Q: What is the target?

A: A DNA-deoxyinosine glycosylase, a DNA repair enzyme, from Gammaproteobacteria. The binder, a nanobody, sits against a patch of helices and adjoining loops. Structures and changes in binding are all predictions, with nothing measured.

Q: Here are the sequences, each numbered sequentially rather than by an antibody scheme.

Target: MAHVRGFPPISRPDARLLILGSMPSRESLARQQYYAHPRNGFWPILTALLEIDADSYAGRTAQVVRRGVAIWDVLQACYRSGSLDSAIDERSIVANDFPGFYRRHPRIRRVFFNGAKAESVYRRHVLPVLSGRAAGLPLQRLPSTSPAHAGMSLERKTAAWGDILPHLLVPGDDTR

Starting binder: EVQLVESGGGLVQAGGSLRLSCVASGISISGKFMAWYRQPPGNERDWVATIHGDLTYYADSVKGRFTVSRDNAKNTLYLQMNSLEPEDTATYYCWDLKGEIWGQGTLVTVSS

Computed backbone of the complex, before any changes:
Amino acid sequence: MAHVRGFPPISRPDARLLILGSMPSRESLARQQYYAHPRNGFWPILTALLEIDADSYAGRTAQVVRRGVAIWDVLQACYRSGSLDSAIDERSIVANDFPGFYRRHPRIRRVFFNGAKAESVYRRHVLPVLSGRAAGLPLQRLPSTSPAHAGMSLERKTAAWGDILPHLLVPGDDTR
Amino acid sequence: EVQLVESGGGLVQAGGSLRLSCVASGISISGKFMAWYRQPPGNERDWVATIHGDLTYYADSVKGRFTVSRDNAKNTLYLQMNSLEPEDTATYYCWDLKGEIWGQGTLVTVSS
């Protein structure tokens, strides 16, 4: 059982949507990069949907935030006996400061969860401490990009993840 | 230089139909993320529809009435608008995600 801590969000203050995982995998923690496992579908899906043509992690994240996408995880800290969400010790959960985050990102219009665990811990540990506009944000679960979620093809996952497209930041879109 | 030119707007009675066209030059639209937006008089620009590859998405207010499509041979994006309502009155724009390019717009007026 290891104590794990997440890392900061990838975002700009003008973000229009938020994508949440539960907690970084071992590979992601080791590389200090979101979704770093070579077989994780997240980056193949996002680069195809957003037409991102950067080869580096820094280049990909720069283009993601330019499209109005924020990336974070629900959990700030927990104890976990492996890399999988199923190994998280529920009693050890500390959620990230979402009230502060939403205050710094007032333009977020929708929250997407990368998998079921992210949604469940958000509803259990985050929703109860939210108020106002943040408490009313539309929430939607997307199929997990984890290589452990092998029952759905990358093509079908990409189709489902296309639901983020209507919510992207468009230049000139925000005149007030 | 990349240009998008919308056409097909006009005056139509409620319940009518129009097909808008967006002709692209300087870029191929095949397979790309393309969208339709509209700006009602005195209001902000609203999303209408998106096409990306074979995937299509619609705003709730137009779902079932509007259809986005493209013709790769003509390098043209279409918006078929059926069962038009006065609330559909707006200037309609096509938009290219990768190039971050808007067209000039085409006005649609739906009378009651």
């Amino acid at each position: 059982m290891a104590h794990v801590r997440g890392f900061p969000p990838i975002s700009r203050p003008d973000a229009r949507l938020l994508i949440l995982g539960s907690m970084p995998s071992r590979e992601s923690l080791a590389r200090q990069q979101y979704y770093a496992h070579p077989r994780n579908g997240f980056w193949p899906i996002l680069t195809a949907l957003l037409e991102i043509d950067a080869d580096s992690y820094a280049g990909r994240t720069a283009q993601v935030v330019r499209r109005g996408v924020a990336i974070w995880d629900v959990l700030q800290a927990c104890y976990r006996s492996g890399s999988l969400d199923s190994a998280i010790d529920e009693r050890s959960i500390v959620a990230n400061d979402f009230p502060g985050f939403y205050r710094r990102h007032p333009r977020i219009r929708r929250v997407f969860f990368n998998g079921a665990k992210a949604e469940s811990v958000y509803r259990r540990h985050v929703l109860p401490v939210l108020s106002g506009r943040a408490a009313g944000l539309p929430l939607q679960r997307l199929p997990s990009t984890s290589p452990a979620h092998a029952g759905m093809s990358l093509e079908r996952k990409t189709a489902a993840w296309g639901d983020i497209l209507p919510h992207l930041l468009v230049p000139g879109d925000d005149t007030r | 230089e990349v240009q998008l030119v919308e056409s097909g707007g006009g005056l139509v009675q409620a319940g009518g139909s129009l097909r808008l066209s967006c002709v692209a030059s300087g870029i191929s639209i095949s397979g790309k993320f393309m969208a339709w937006y509209r700006q009602p008089p005195g209001n902000e620009r609203d999303w209408v529809a998106t096409i990306h590859g074979d995937l299509t998405y619609y705003a709730d207010s137009v779902k079932g009435r509007f259809t986005v499509s493209r013709d790769n041979a003509k390098n043209t994006l279409y918006l078929q608008m059926n069962s038009l309502e006065p609330e559909d009155t707006a200037t309609y724009y096509c938009w290219d995600l990768k190039g971050e390019i808007w067209g000039q717009g085409t006005l649609v007026t739906v009378s009651s």

The first mutant combines Phe33Leu in CDR1, Leu55Trp in CDR2, and Leu97Tyr and Glu100Gln in CDR3. On the target, Phe33 touches Glu51, Leu165 and Leu168; Leu55 touches Ala159; Leu97 meets Leu50 and Arg67; and Glu100 salt-bridges Arg67. Would you expect destabilisation?

A: Yes, the complex is likely much destabilised. No reliable pose emerges, and no single substitution can be blamed.

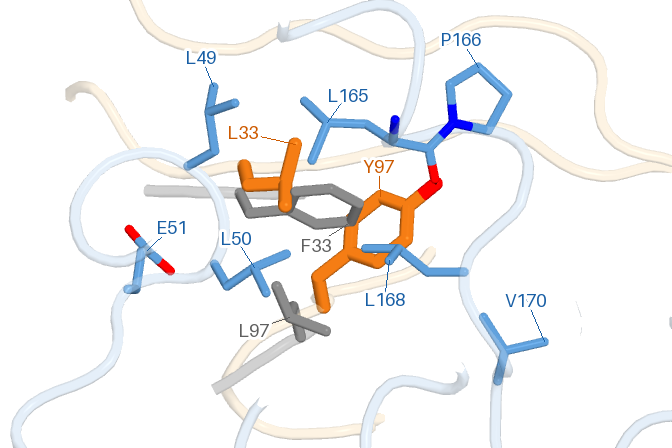
Leu97Tyr and Phe33Leu near target Leu50, Glu51 and Leu165, with old side chains gray, new ones orange and target residues blue. Throughout, dashed lines are the polar contacts of just the one model drawn; some don't hold up in repeat predictions, and the text doesn't count them.

Q: Is Leu55His alone, beside target Ala159, predicted to bind more strongly?

A: Yes, it appears to, and becomes the incumbent, the best design so far. Histidine still rests on Ala159, so the contacts leave the gain unexplained.

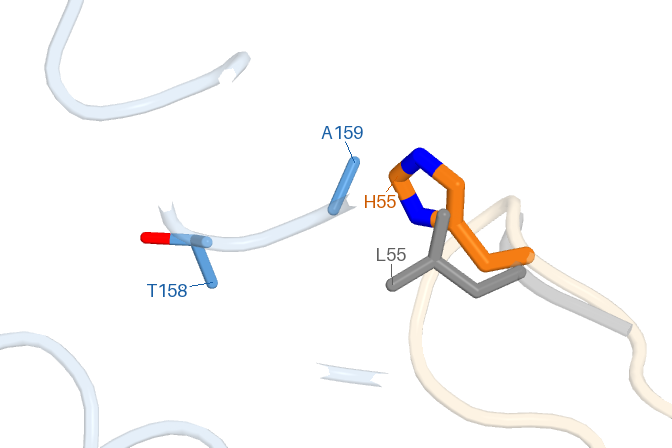
Leu55His beside target Thr158 and Ala159.

Q: Next come Phe33Tyr, His55Ile, Tyr57Asn and Glu100Ile together. Phe33 and His55 keep those contacts, CDR2's Tyr57 lies on target Gly162 and Leu165, and Glu100 pairs with target Arg66 and Arg67. Plainly, does this help or harm?

A: It harms predicted binding severely, leaving no trustworthy pose. Losing the salt bridges may contribute, but the substitutions cannot be separated.

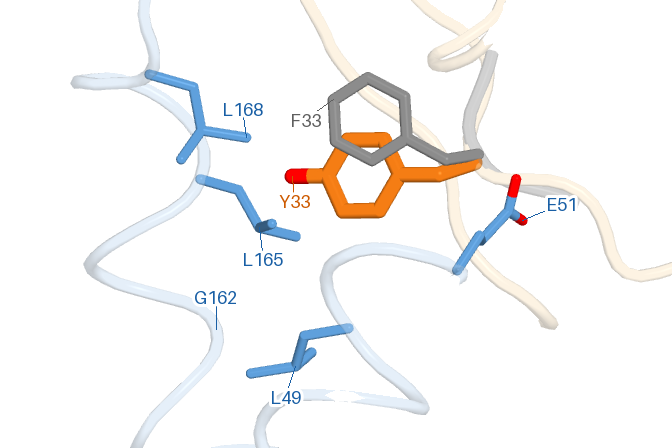
Phe33Tyr, laid onto the earlier design's pose, near target Glu51, Leu165 and Leu168.

Q: Phe33 hydrogen-bonds target Glu51 through the backbone and packs against target Leu165 and Leu168. After Phe33Met, is binding more or less avid?

A: Far less avid, the prediction suggests. Methionine retains only Leu165, and the binder's His52 and Tyr57 also lose contacts. A flexible chain probably cannot replace the broad ring on this hydrophobic patch.

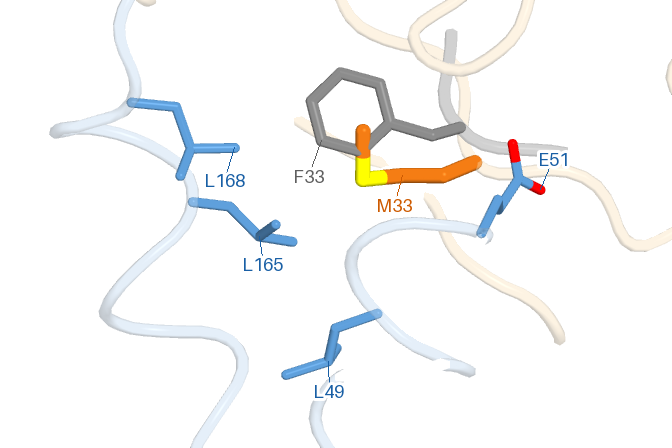
Phe33Met among target Leu49, Glu51, Leu165 and Leu168.

Q: Tyr57 covers target Gly162 and Leu165. Would you expect Tyr57Phe to destabilise the complex?

A: Yes, likely by a lot, and the pose becomes uncertain. The hydroxyl makes no steady hydrogen bond in the incumbent, so the contacts offer no explanation.

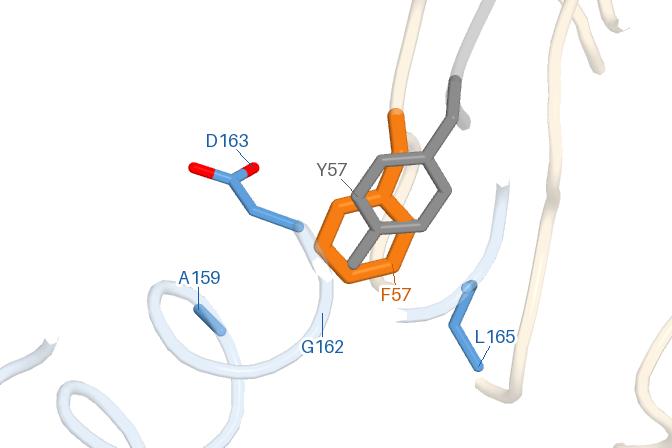
Tyr57Phe near target Ala159, Gly162 and Leu165.

Q: Is Tyr57His, replacing the same ring on Gly162 and Leu165, predicted to bind more strongly?

A: No, it appears far weaker, with no dependable pose. A smaller, more polar ring may cover that surface poorly.

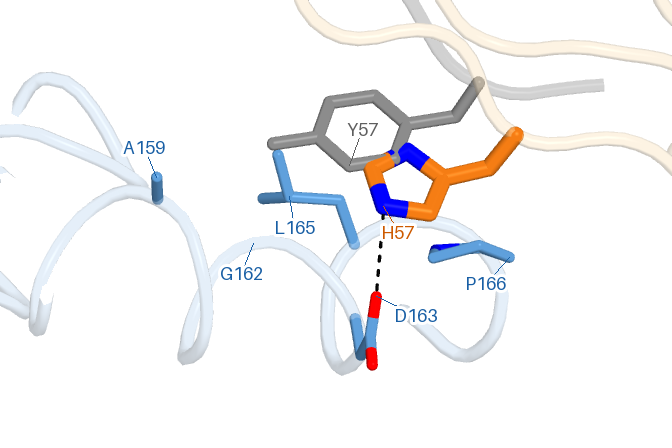
Tyr57His near target Gly162, Leu165 and Pro166.

Q: Leu97 lies against target Leu50 and Arg67. Does Leu97Ile help or harm?

A: It does great harm to predicted binding, and no convincing pose results. Branching nearer the backbone might fit badly in this version of the binder, but that is a guess.

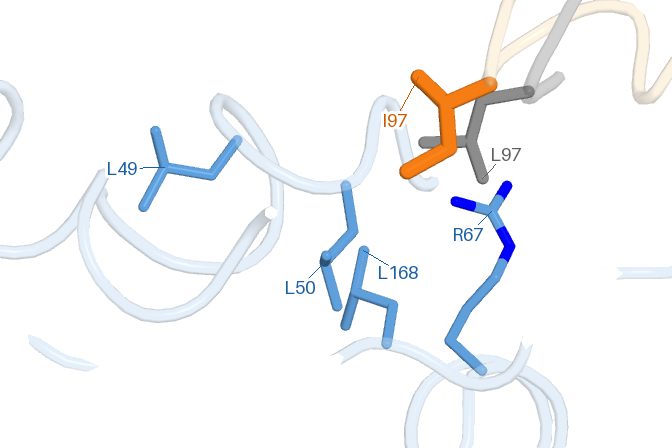
Leu97Ile near target Leu50 and Arg67.

Q: CDR2's His52 hydrogen-bonds the backbone of target Ala48 and touches target Leu49 and Leu165. Is binding more or less avid after His52Val?

A: More avid, by prediction, and the mutant becomes the incumbent. Valine only grazes Ala48 and Leu49, but the binder's Thr50 now reaches Leu165, Tyr57 reaches Leu49, and Leu97 gains a backbone hydrogen bond to target Arg67. The smaller residue may let its neighbours settle closer.

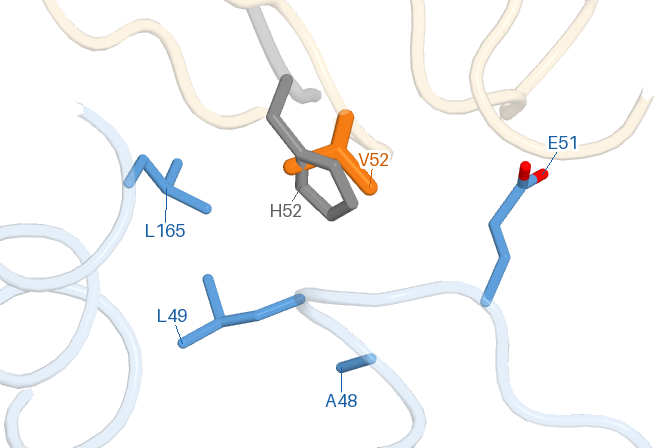
His52Val near target Ala48, Leu49 and Leu165.

Q: Tyr57 now contacts target Leu49, Ala159, Gly162 and Leu165, and hydrogen-bonds the backbone of target Thr158. Would you expect Tyr57Phe to destabilise this complex?

A: No, it is likely stabilised, and the substitution is kept. Phenylalanine holds all four packing contacts without the hydrogen bond, while the binder's Lys32 gains contact with target Glu51, and His55 with Thr158. Only His52Val separates this mutant from the earlier Tyr57Phe, so room at position 52 may let a nonpolar ring seat against Leu49.

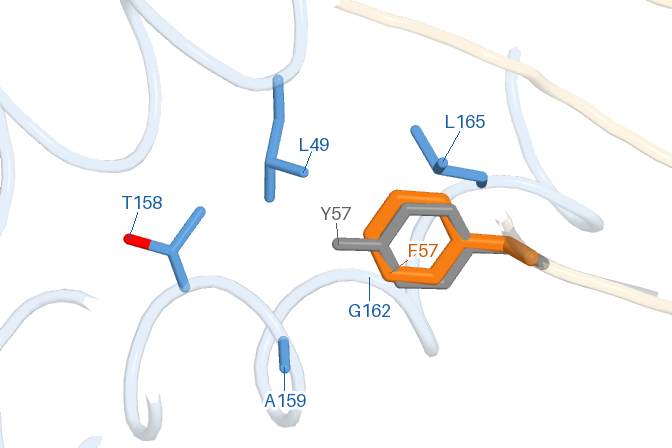
Tyr57Phe among target Leu49, Thr158, Ala159, Gly162 and Leu165.

Q: Consider His55Leu, Thr56Ile, Leu97Met and Gly99Ser together. His55 touches target Glu155 and Thr158, Leu97 holds target Leu50 and Arg67, and Thr56 and Gly99 make no lasting contact. Is stronger binding predicted?

A: Yes, it appears stronger, and all four carry forward. Leu55 merely brushes target Ala48, Leu49 and Thr158. Met97 keeps the packing but loses the backbone hydrogen bond, Ile56 and Ser99 stay off the target, and Lys32 loses its packing on target Glu51. Nothing here explains the gain or singles out one substitution.

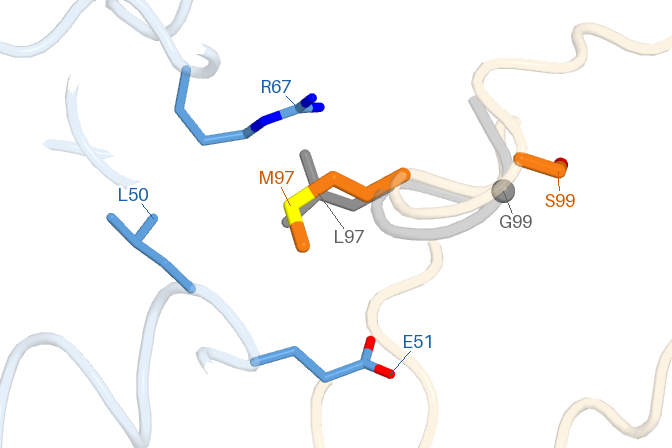
Leu97Met and Gly99Ser near target Leu50, Glu51 and Arg67.

Q: Given Leu55's light contact with target Ala48, Leu49 and Thr158, does Leu55Ile help or harm?

A: It harms predicted binding badly. Isoleucine just skims Thr158, the binder's Val52 leaves Leu49, and CDR3's Lys98 loses its hold on target Glu51. The altered branching may shift CDR2 and disturb the wider fit.

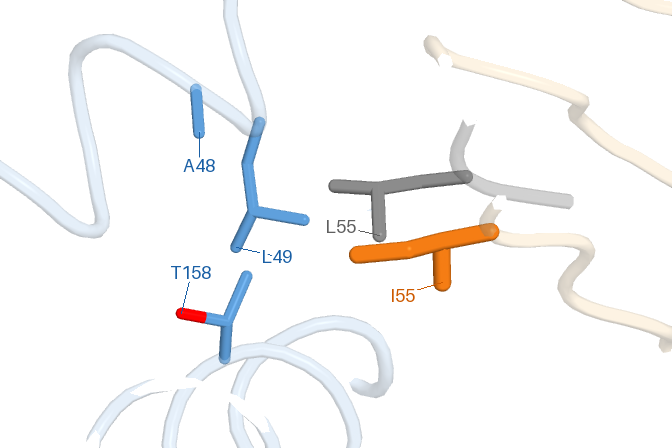
Leu55Ile near target Ala48, Leu49 and Thr158.

Q: Val52 now rests on target Leu49. After Val52Thr, is binding more or less avid?

A: Apparently neither; predicted binding looks unchanged, and valine stays. Threonine keeps Leu49 and adds a hydrogen bond to the backbone of target Ala48. Histidine made that bond too, so compact size probably matters more than polarity.

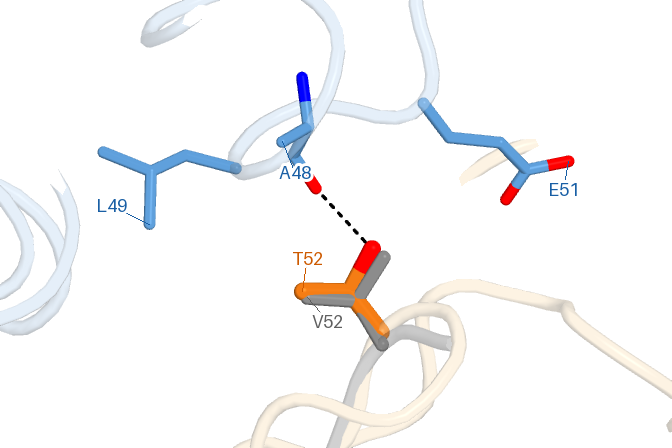
Val52Thr near target Ala48 and Leu49.

Q: Would you expect Leu55Glu, replacing the leucine that brushes target Ala48, Leu49 and Thr158, to destabilise the complex?

A: Yes, it is likely much less stable. Glutamate hardly reaches target Ala159. Although Met97 picks up target Glu51, Lys32 loses its salt bridge there, and Lys98 loses contacts with target Glu51 and Gln63. A negative charge may be unwelcome on this largely nonpolar edge.

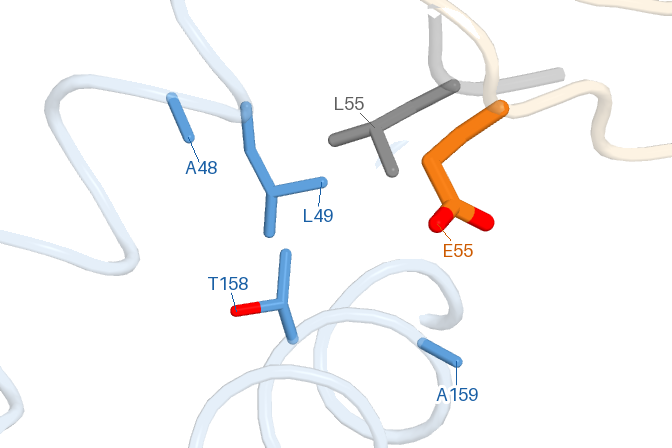
Leu55Glu near target Leu49, Thr158 and Ala159.

Q: Met97 lies on target Leu50 and Arg67. Is Met97Ile predicted to bind more strongly?

A: No, it appears comparable, so methionine stays. Isoleucine keeps both contacts and adds a backbone hydrogen bond to Arg67, perhaps offset by contacts lost at the binder's Phe33, Val52 and Lys98. Given its earlier failure, tolerance of isoleucine seems to depend on the surrounding sequence.

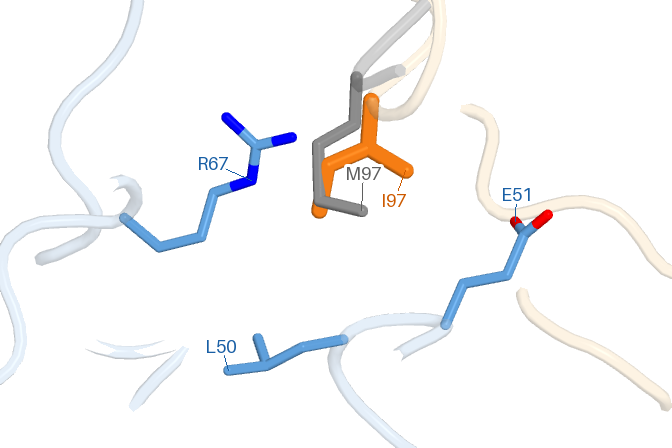
Met97Ile near target Leu50 and Arg67.

Q: Phe57 spans target Leu49, Ala159, Gly162 and Leu165. Does Phe57Trp help or harm?

A: The predicted harm is large. Tryptophan keeps all four and hydrogen-bonds the backbone of Ala159, and Met97 gains target Glu51. However, Val52 loses Leu49, while Lys32 and Lys98 lose contacts with Glu51. The bigger ring may push the binder out of position.

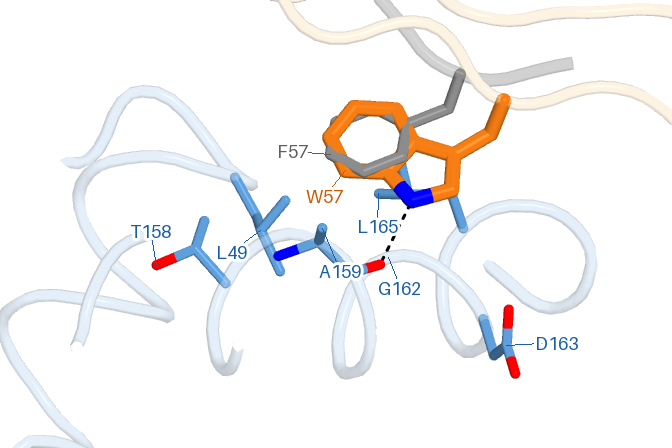
Phe57Trp among target Leu49, Ala159, Gly162 and Leu165.

Q: After Phe57Leu, replacing the ring on those same four target residues, is binding more or less avid?

A: Much less avid, according to the model. Leucine reaches only Gly162 and Leu165, and the binder's Phe33 and Val52 also lose target Leu49. New contacts by Lys32, Leu55 and Met97 do not compensate. Leucine is probably too small to bridge this surface.

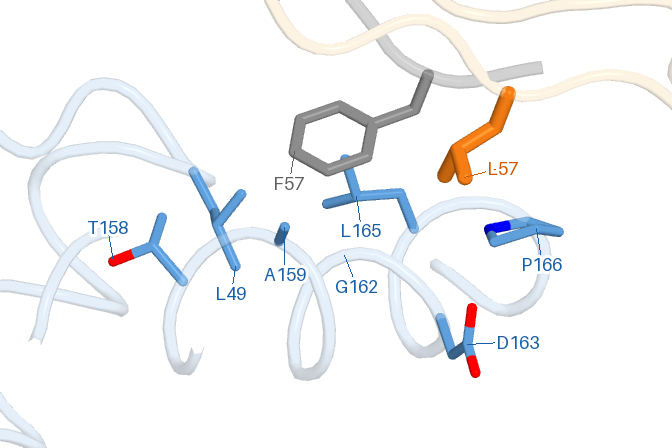
Phe57Leu near target Leu49, Gly162 and Leu165.

Q: Which design is best overall?

A: The incumbent, with His52Val, Thr56Ile, Tyr57Phe, Leu97Met and Gly99Ser, and position 55 back at leucine. It is predicted to bind far better than the start, with a confidently modelled interface.

Final binder: EVQLVESGGGLVQAGGSLRLSCVASGISISGKFMAWYRQPPGNERDWVATIVGDLIFYADSVKGRFTVSRDNAKNTLYLQMNSLEPEDTATYYCWDMKSEIWGQGTLVTVSS

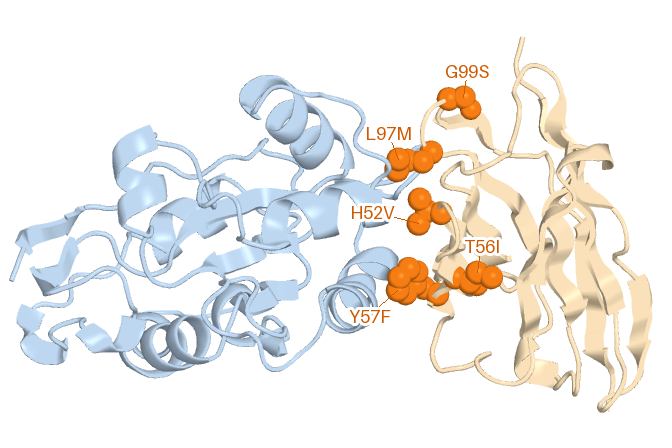
The whole final complex, target pale blue and binder pale orange, with side chains that differ from the start as orange spheres.

Q: What does this target want from a binder?

A: The predictions favor a hydrophobic centre around target Leu49 and Leu165, covered by the binder's Phe33 and Phe57, with compact valine or threonine at 52. Phe57 is favored only once His52 is replaced. Methionine, or isoleucine in the final background, suits binder position 97 against target Leu50 and Arg67.

Around that centre, the modelled salt bridges join binder Lys32 to target Glu51, Lys98 to Asp53, and Glu100 to Arg66 and Arg67. Binder Trp47, Trp95 and Trp102 cover target Pro166, Val170 and Pro171. None of these binder residues is tested singly.

The predictions argue against methionine at binder position 33, isoleucine or glutamate at 55, and histidine, leucine or tryptophan at 57. They favor a close overall fit above an extra hydrogen bond, and a substitution that fails in one background may deserve another try after its neighbours change.